Researcher: The surface this nanobody covers is a largely helical patch on a cyanobacterial TfoX/Sxy family protein.

Target: MDPEKVRFRDEMVRCLNQVAPVTARGMFGGYGLYCEGVMFALIAYNTLYFKVDDGNRQDYIDAGMGPFVYEGKGKPIQMSYYQLPETVLNEVPLLAEWVEKSHAAGRRAKQGKKGKRQKAKGRKQIQD

Starting nanobody: EVQLVESGGGLVQAGGSLRLSCVASGITVSKATLAWYRQPPGNERDWVATITRRFTLYADSVKGRFTVSRDNAKNTLYLQMNSLEPEDTATYYCWDVKNNIWGQGTLVTVSS

In silico complex, binder last:
Amino acid sequence: MDPEKVRFRDEMVRCLNQVAPVTARGMFGGYGLYCEGVMFALIAYNTLYFKVDDGNRQDYIDAGMGPFVYEGKGKPIQMSYYQLPETVLNEVPLLAEWVEKSHAAGRRAKQGKKGKRQKAKGRKQIQD
Amino acid sequence: EVQLVESGGGLVQAGGSLRLSCVASGITVSKATLAWYRQPPGNERDWVATITRRFTLYADSVKGRFTVSRDNAKNTLYLQMNSLEPEDTATYYCWDVKNNIWGQGTLVTVSS
Repeated sequence: MDPEKVRFRDEMVRCLNQVAPVTARGMFGGYGLYCEGVMFALIAYNTLYFKVDDGNRQDYIDAGMGPFVYEGKGKPIQMSYYQLPETVLNEVPLLAEWVEKSHAAGRRAKQGKKGKRQKAKGRKQIQD
Repeated sequence: EVQLVESGGGLVQAGGSLRLSCVASGITVSKATLAWYRQPPGNERDWVATITRRFTLYADSVKGRFTVSRDNAKNTLYLQMNSLEPEDTATYYCWDVKNNIWGQGTLVTVSS
């Protein structure tokens, strides 16, 4: 395992645990971050991304942040995860608010997918 | 239109207790992320505690001594401060995180 990726993962999990109970699970190319069974964030290329839907997307746009894009088989796949601003990461009440919004977005996405997806392992993409 | 008004500050002996109130209008306290900050004399504003819809969070320096809570019927945020120390002397502010609105503050002085 790349020591730099492990250090980044551990630092992000430590920061996020200031505001919510967060665990990391390995995924192809990075880590999924979970709170109370809901994936609300991911780490890819040593960068932290939070789950976004219509309920919170404008916050990221206003902060000049963009979506995580994964290069699939010859075409980019834009995921519904946007880079977290560093100013938010460094202020506990802001981080708490943005975690809450991304957790809610993750719950909505999970609710829409309940019972519909056949999960198979061996993942080469980060998907919600 | 969002307004936060703190009250309950005053002079208290070390080891004593005090409860601060933050009455809100223009938001629903039960749905908001709200925080307490404090500004000691001559120093910068420090985070004290936060309440979200799901969690309460505390700075290490106050954990176990301070409790944040809310009364939804009164649309009010509380900070219960126990085992007060002189280092807790500060003006205490409540903050509505989403709207970036601060109250005017209430002064707490803890004498030795």

What meets what, numbering each chain sequentially?

Modeller: All structures and outcomes here are computed, not measured. The target offers nonpolar Val92, Pro93 and Leu94, a second nonpolar stretch from Val19 to Pro21, and acidic Glu36, Glu91, Glu97 and Glu100. The binder's framework, CDR1 and CDR3 gather around Pro93, while CDR2 spans Val19, Glu36 and Glu100.

Researcher: What do A35V, F55I and L57G do?

Modeller: Predicted affinity decreases sharply. The binder's Ala35 in CDR1 normally meets target Pro93, while Phe55 and Leu57 in CDR2 cover Val19 to Pro21. The mutant cannot be placed reliably, so crowding at 35 and lost nonpolar cover are only guesses.

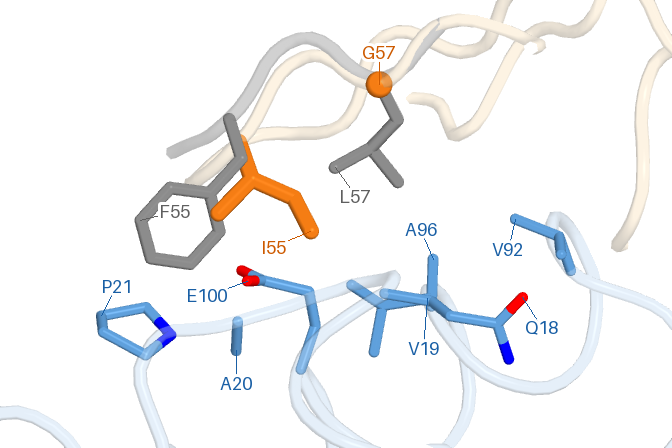
F55I and L57G on the earlier pose near target Val19 to Pro21, with old side chains gray, new ones orange and target residues blue. These views use one predicted model apiece and draw its polar contacts as dashes; some don't hold up in repeat predictions, and the text doesn't count them.

Researcher: And T56K with L57I, in CDR2?

Modeller: This mutant ranks better and becomes the best design so far. Ile57 rests against target Val19 as leucine does, and neither residue at 56 makes a lasting contact. A snugger fit or added positive charge near an acidic surface might help, but the contacts show no cause.

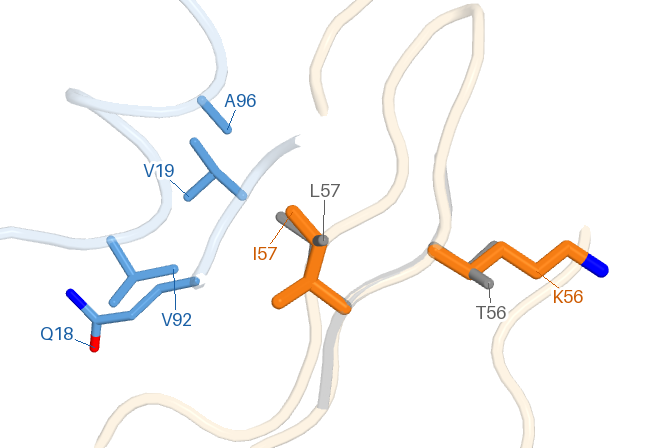
L57I and T56K, with target Gln18, Val19 and Val92.

Researcher: Building on that, what about I57V and W95Y?

Modeller: They are expected to hurt, so both are dropped. Val57 still reaches target Val19, but in CDR3, Tyr95 loses the tryptophan's contact with target Pro93 and Leu94. Smaller side chains may bury less nonpolar surface, though their shares cannot be separated.

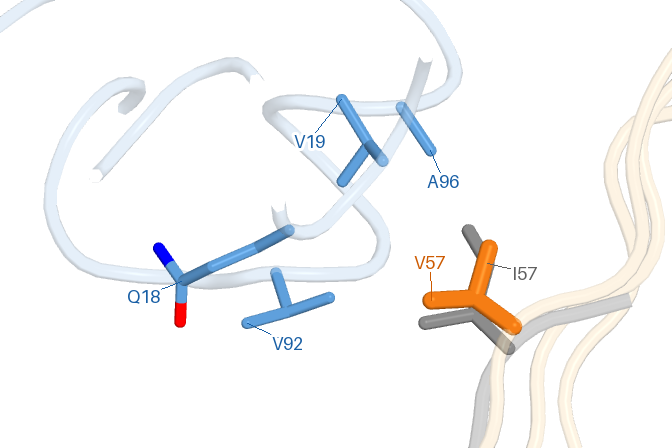
I57V, with target Val19 and Val92.

Researcher: How do R53F, I57P and W95S compare?

Modeller: The ranking is about level, and none is kept. Ser95 also loses Pro93 and Leu94, while Pro57 retains Val19. In CDR2, Phe53 lies against target Glu100 and forms a backbone hydrogen bond to it, where arginine only grazes it. Neighbouring binder residues add bonds to Glu100, but Arg54 loses its salt bridge there and framework Tyr37 its bond to Glu91. Gains may offset losses, so Trp95 looks dispensable in some settings.

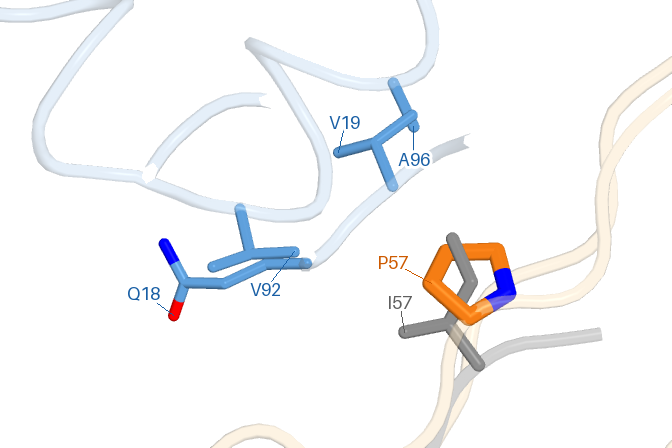
I57P, with target Val19 and Ala96.

Researcher: What happens with R53H and R54L?

Modeller: Predicted affinity decreases. The binder's Arg54, in CDR2, forms salt bridges with target Glu36 and Glu100 and leans on His103. His53 and Leu54 offer only backbone hydrogen bonds to Glu100, which probably cannot replace charge pairing.

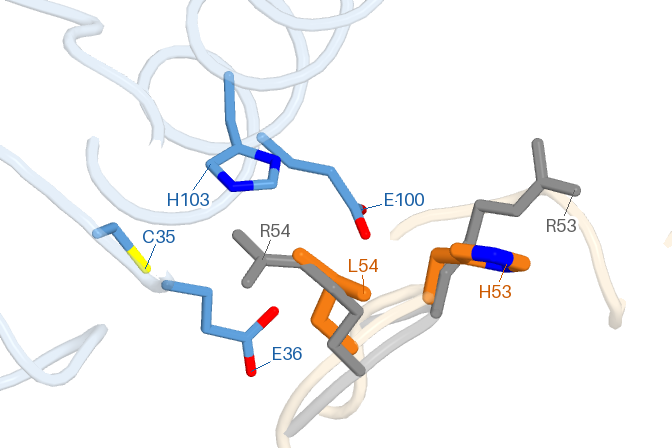
R54L and R53H, with target Glu36, Glu100 and His103.

Researcher: Suppose CDR2 takes R54I, F55T and I57N?

Modeller: That ranks worse. Ile54 sits against target Pro21, and the binder's Arg53 takes over the salt bridges to Glu36 and Glu100. Thr55 and Asn57 hydrogen-bond to the backbone of target Val19 and Gln18, respectively. These polar bonds may not repay the nonpolar cover given up.

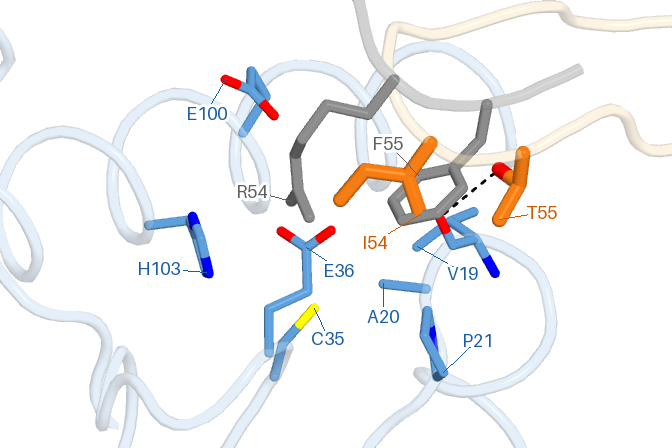
R54I and F55T, with target Val19, Pro21, Glu36 and Glu100.

Researcher: What about T52S and R54K?

Modeller: The predicted loss of affinity is large. Ser52 hydrogen-bonds to target Glu100, which threonine rests against. Lys54 keeps the Glu36 salt bridge and bonds to His103, but misses Glu100 and, like arginine, sits near the target's positive Arg107. Arginine's broader charged group may span the glutamates better, though that hardly explains so large a drop.

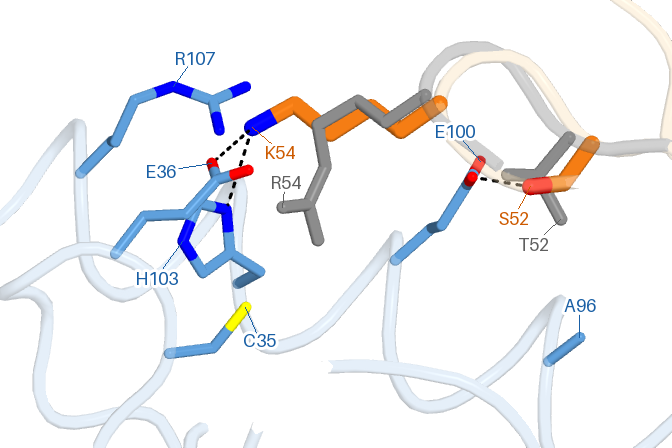
R54K and T52S, with target Glu36, Glu100, His103 and Arg107.

Researcher: And T52S with I57Y and V97W?

Modeller: This mutant ranks far worse, with no dependable binding mode. The binder's Val97, in CDR3, normally nestles against target Pro93, Leu94 and Glu97, and Ile57 against Val19. Large rings may not fit those spaces.

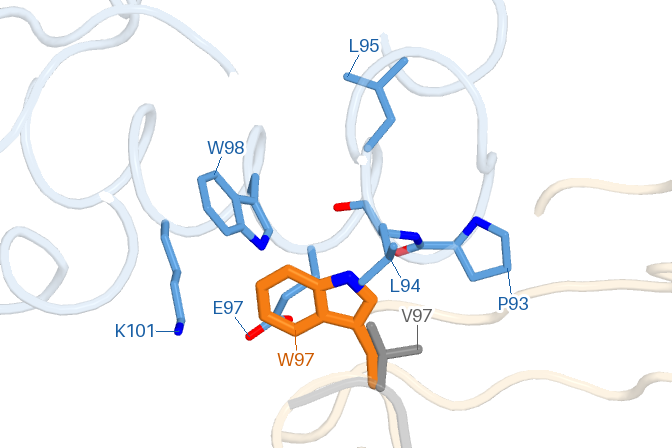
V97W on the earlier pose, with target Pro93, Leu94 and Glu97.

Researcher: How do T33A, T50L and R54M fare?

Modeller: They are expected to hurt badly. In CDR1, Ala33 lacks the hydroxyl that bonds to target Glu97. Leu50 in CDR2 still meets Pro93, and Met54 lies along Glu100 and His103 but cannot form salt bridges. New CDR2 hydrogen bonds to Glu100 apparently fail to compensate.

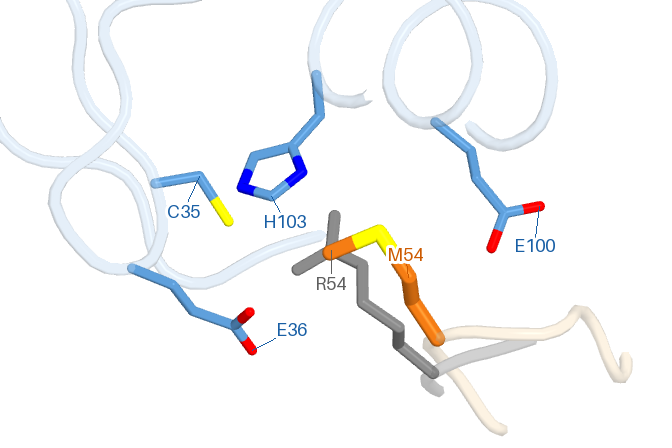
R54M, with target Glu36, Glu100 and His103.

Researcher: What comes of A35G, V97A and K98R?

Modeller: Predicted affinity falls steeply, and the binder's placement becomes uncertain. Trimming Ala35 and Val97 could leave gaps around target Pro93. The binder's Lys98, in CDR3, only brushes target Glu97 and Lys101, and what arginine does there is unclear.

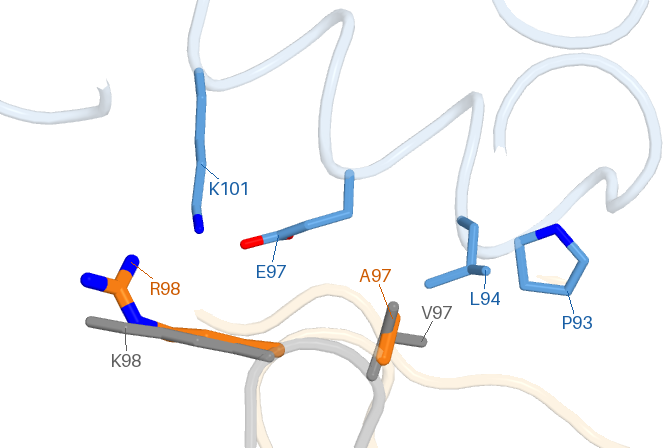
V97A and K98R, with target Pro93, Glu97 and Lys101.

Researcher: And the pair T52D and R54N?

Modeller: It ranks much worse, and no trustworthy complex emerges. Aspartate would put a negative charge where Thr52 meets target Glu100, while asparagine removes Arg54's positive charge. Poorer electrostatics is a plausible cause.

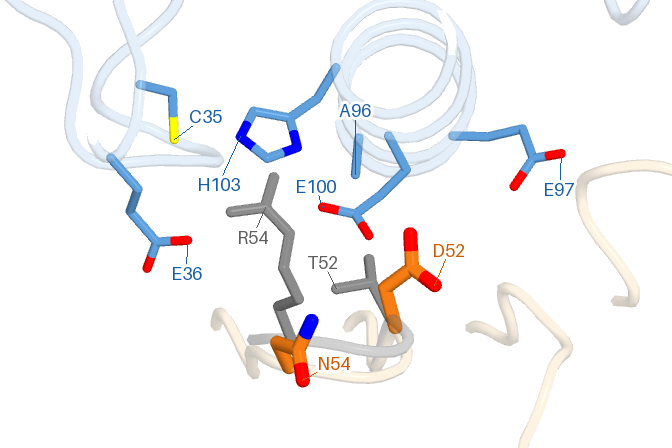
R54N and T52D on the earlier pose, with target Glu36 and Glu100.

Researcher: What do R53K, F55R and K98T do?

Modeller: Predicted affinity increases, making this the best design so far. Lys53 forms a salt bridge with target Glu100, which Arg53 only skims. Arg55 gives up Pro21 but lies along Val19 and Ala20 and hydrogen-bonds to Asn17's backbone. Thr98 turns a glancing contact with Glu97 into a hydrogen bond. The binder's Arg54 and Ile57 also reach Ala20 and Val92, respectively, while Thr52 leaves Glu100. The added polar pairing probably helps, but the credit belongs to the set.

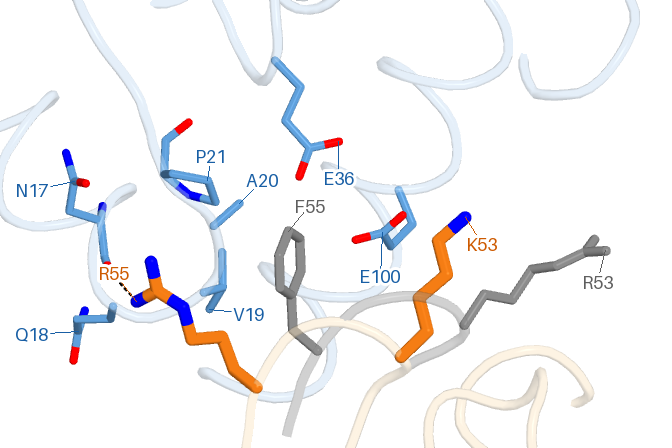
F55R and R53K, with target Asn17, Val19, Ala20 and Glu100.

Researcher: From that design, what about T50K and T98E?

Modeller: They are expected to hurt greatly, and the mutant has no reliable placement. Lysine could bury a charge where Thr50 meets target Pro93, and the binder's new Glu98 could repel target Glu97 instead of bonding to it.

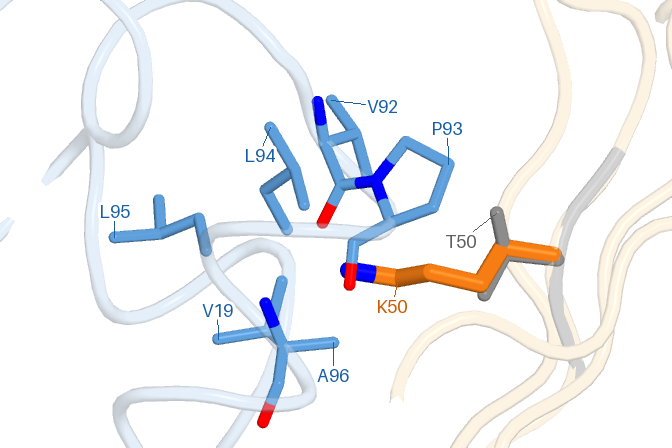
T50K on the earlier pose, with target Val92 and Pro93.

Researcher: How about K53G with R54S?

Modeller: The ranking drops a long way. Neither new residue holds the target, so their salt bridges to Glu36 and Glu100 vanish. The binder's Arg55 turns to Glu36, abandoning Asn17 and Val19, and Thr33 loses its bond to Glu97. The original basic pair seems to anchor CDR2.

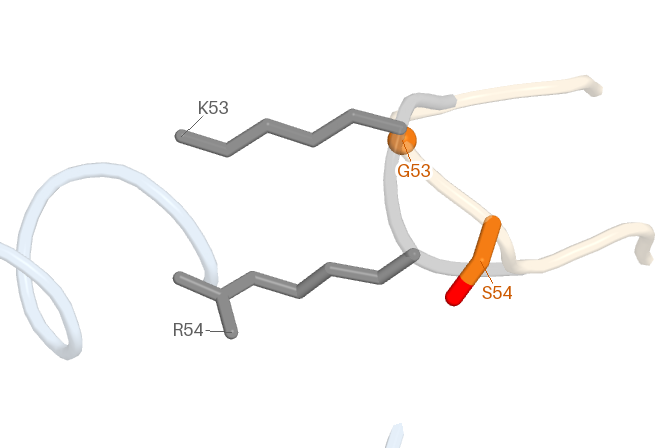
R54S and K53G, with the old binder laid onto the new pose and no target residue near enough to draw.

Researcher: And T50Y, K53H and R55N?

Modeller: Predicted affinity decreases greatly, and the nanobody binds differently in the model. Tyr50 meets target Val69 and Pro76, His53 meets Thr47 and Gln83, and Asn55 meets Tyr45 and Val69's backbone. Bulk beside Pro93 and reduced positive charge may disfavor the original site.

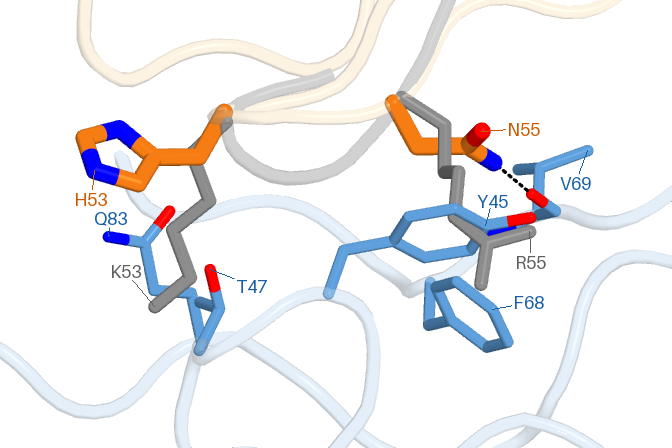
R55N and K53H, with the old binder laid onto the new pose near target Tyr45, Thr47, Val69 and Gln83.

Researcher: What is the effect of A35P, R54I and I57W?

Modeller: This mutant ranks far worse and cannot be positioned with confidence. Proline could distort the binder's strand facing target Pro93, Ile54 cannot pair with the glutamates, and Trp57 may crowd target Val19 and Val92.

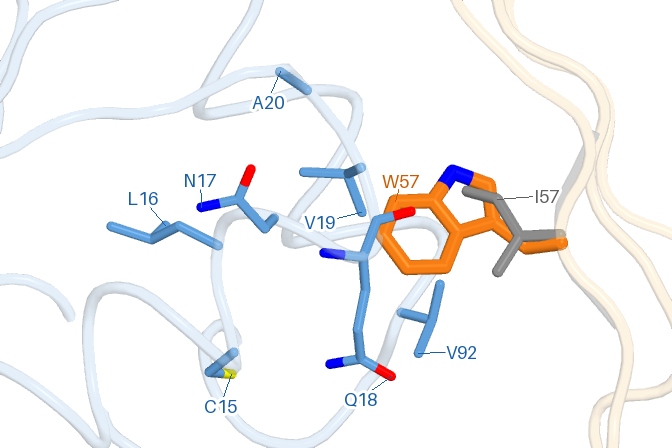
I57W on the earlier pose, with target Val19 and Val92.

Researcher: What about T33F, I57R and V97Y?

Modeller: A large decrease in affinity is predicted, with no credible structure to explain it. Phe33 cannot make threonine's hydrogen bond to target Glu97, Arg57 would bring charge against Val19 and Val92, and Tyr97 may be too large beside Leu94.

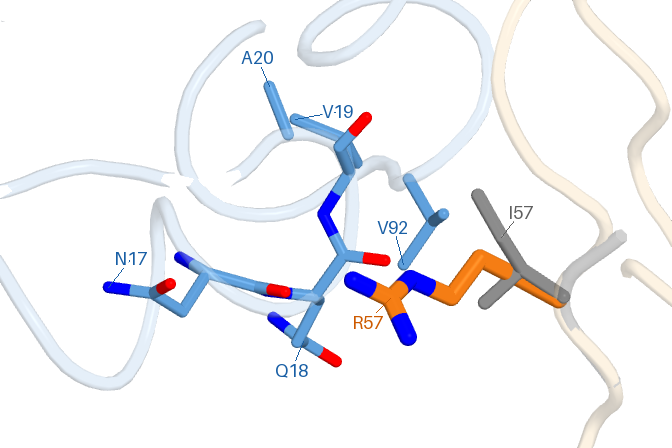
I57R on the earlier pose, with target Val19 and Val92.

Researcher: And R55W with T98A?

Modeller: They are expected to hurt. Trp55 covers target Ala20, Pro21 and Glu36 but loses the bond to Asn17, and Ala98 scarcely reaches Glu97. The binder's Arg54 and Ile57 also let go of Ala20 and Val92. The larger ring apparently does not make up for those losses.

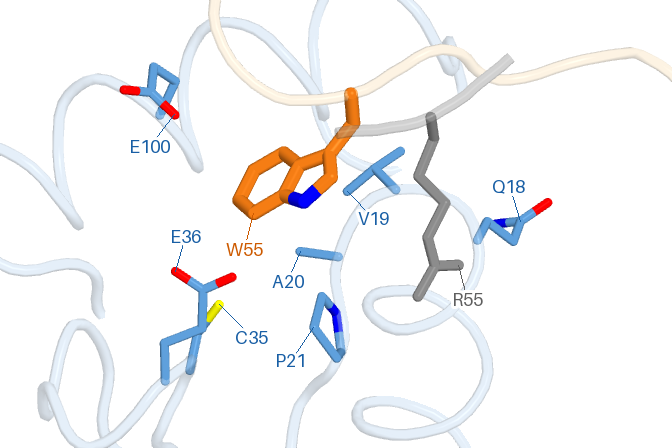
R55W, with target Ala20, Pro21 and Glu36.

Researcher: Which design comes out best overall?

Modeller: The one carrying R53K, F55R, T56K, L57I and K98T, which ranks better than the start and has a confidently predicted interface.

Final nanobody: EVQLVESGGGLVQAGGSLRLSCVASGITVSKATLAWYRQPPGNERDWVATITKRRKIYADSVKGRFTVSRDNAKNTLYLQMNSLEPEDTATYYCWDVTNNIWGQGTLVTVSS

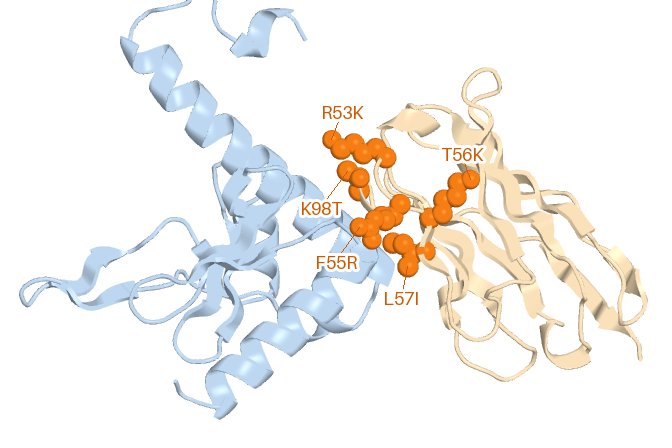
The whole final complex, with the target pale blue, the binder pale orange and side chains that differ from the start as orange spheres.

Researcher: So what does this target want from a binder?

Modeller: The predictions favor a close nonpolar fit bordered by partners for the glutamates. Around target Pro93, they favor the binder's compact Ala35, Thr50 and Val97 alongside aromatic Tyr37, Trp47 and, less strictly, Trp95. Ile57 suits target Val19 and Val92. The binder's Lys53 and Arg54 supply positive charge for Glu100, with Arg54 also reaching Glu36, and every mutant replacing Arg54 ranks worse. Arg55 reaches Asn17's backbone, while the binder's Thr33 and Thr98 supply hydroxyls for target Glu97.

Since substitutions always come in groups, these preferences are inferences. The predictions argue against acidic residues at binder positions 52 and 98, large rings at 33, 50, 57 and 97, charge against the nonpolar patches, and stripping the basic side chains from CDR2.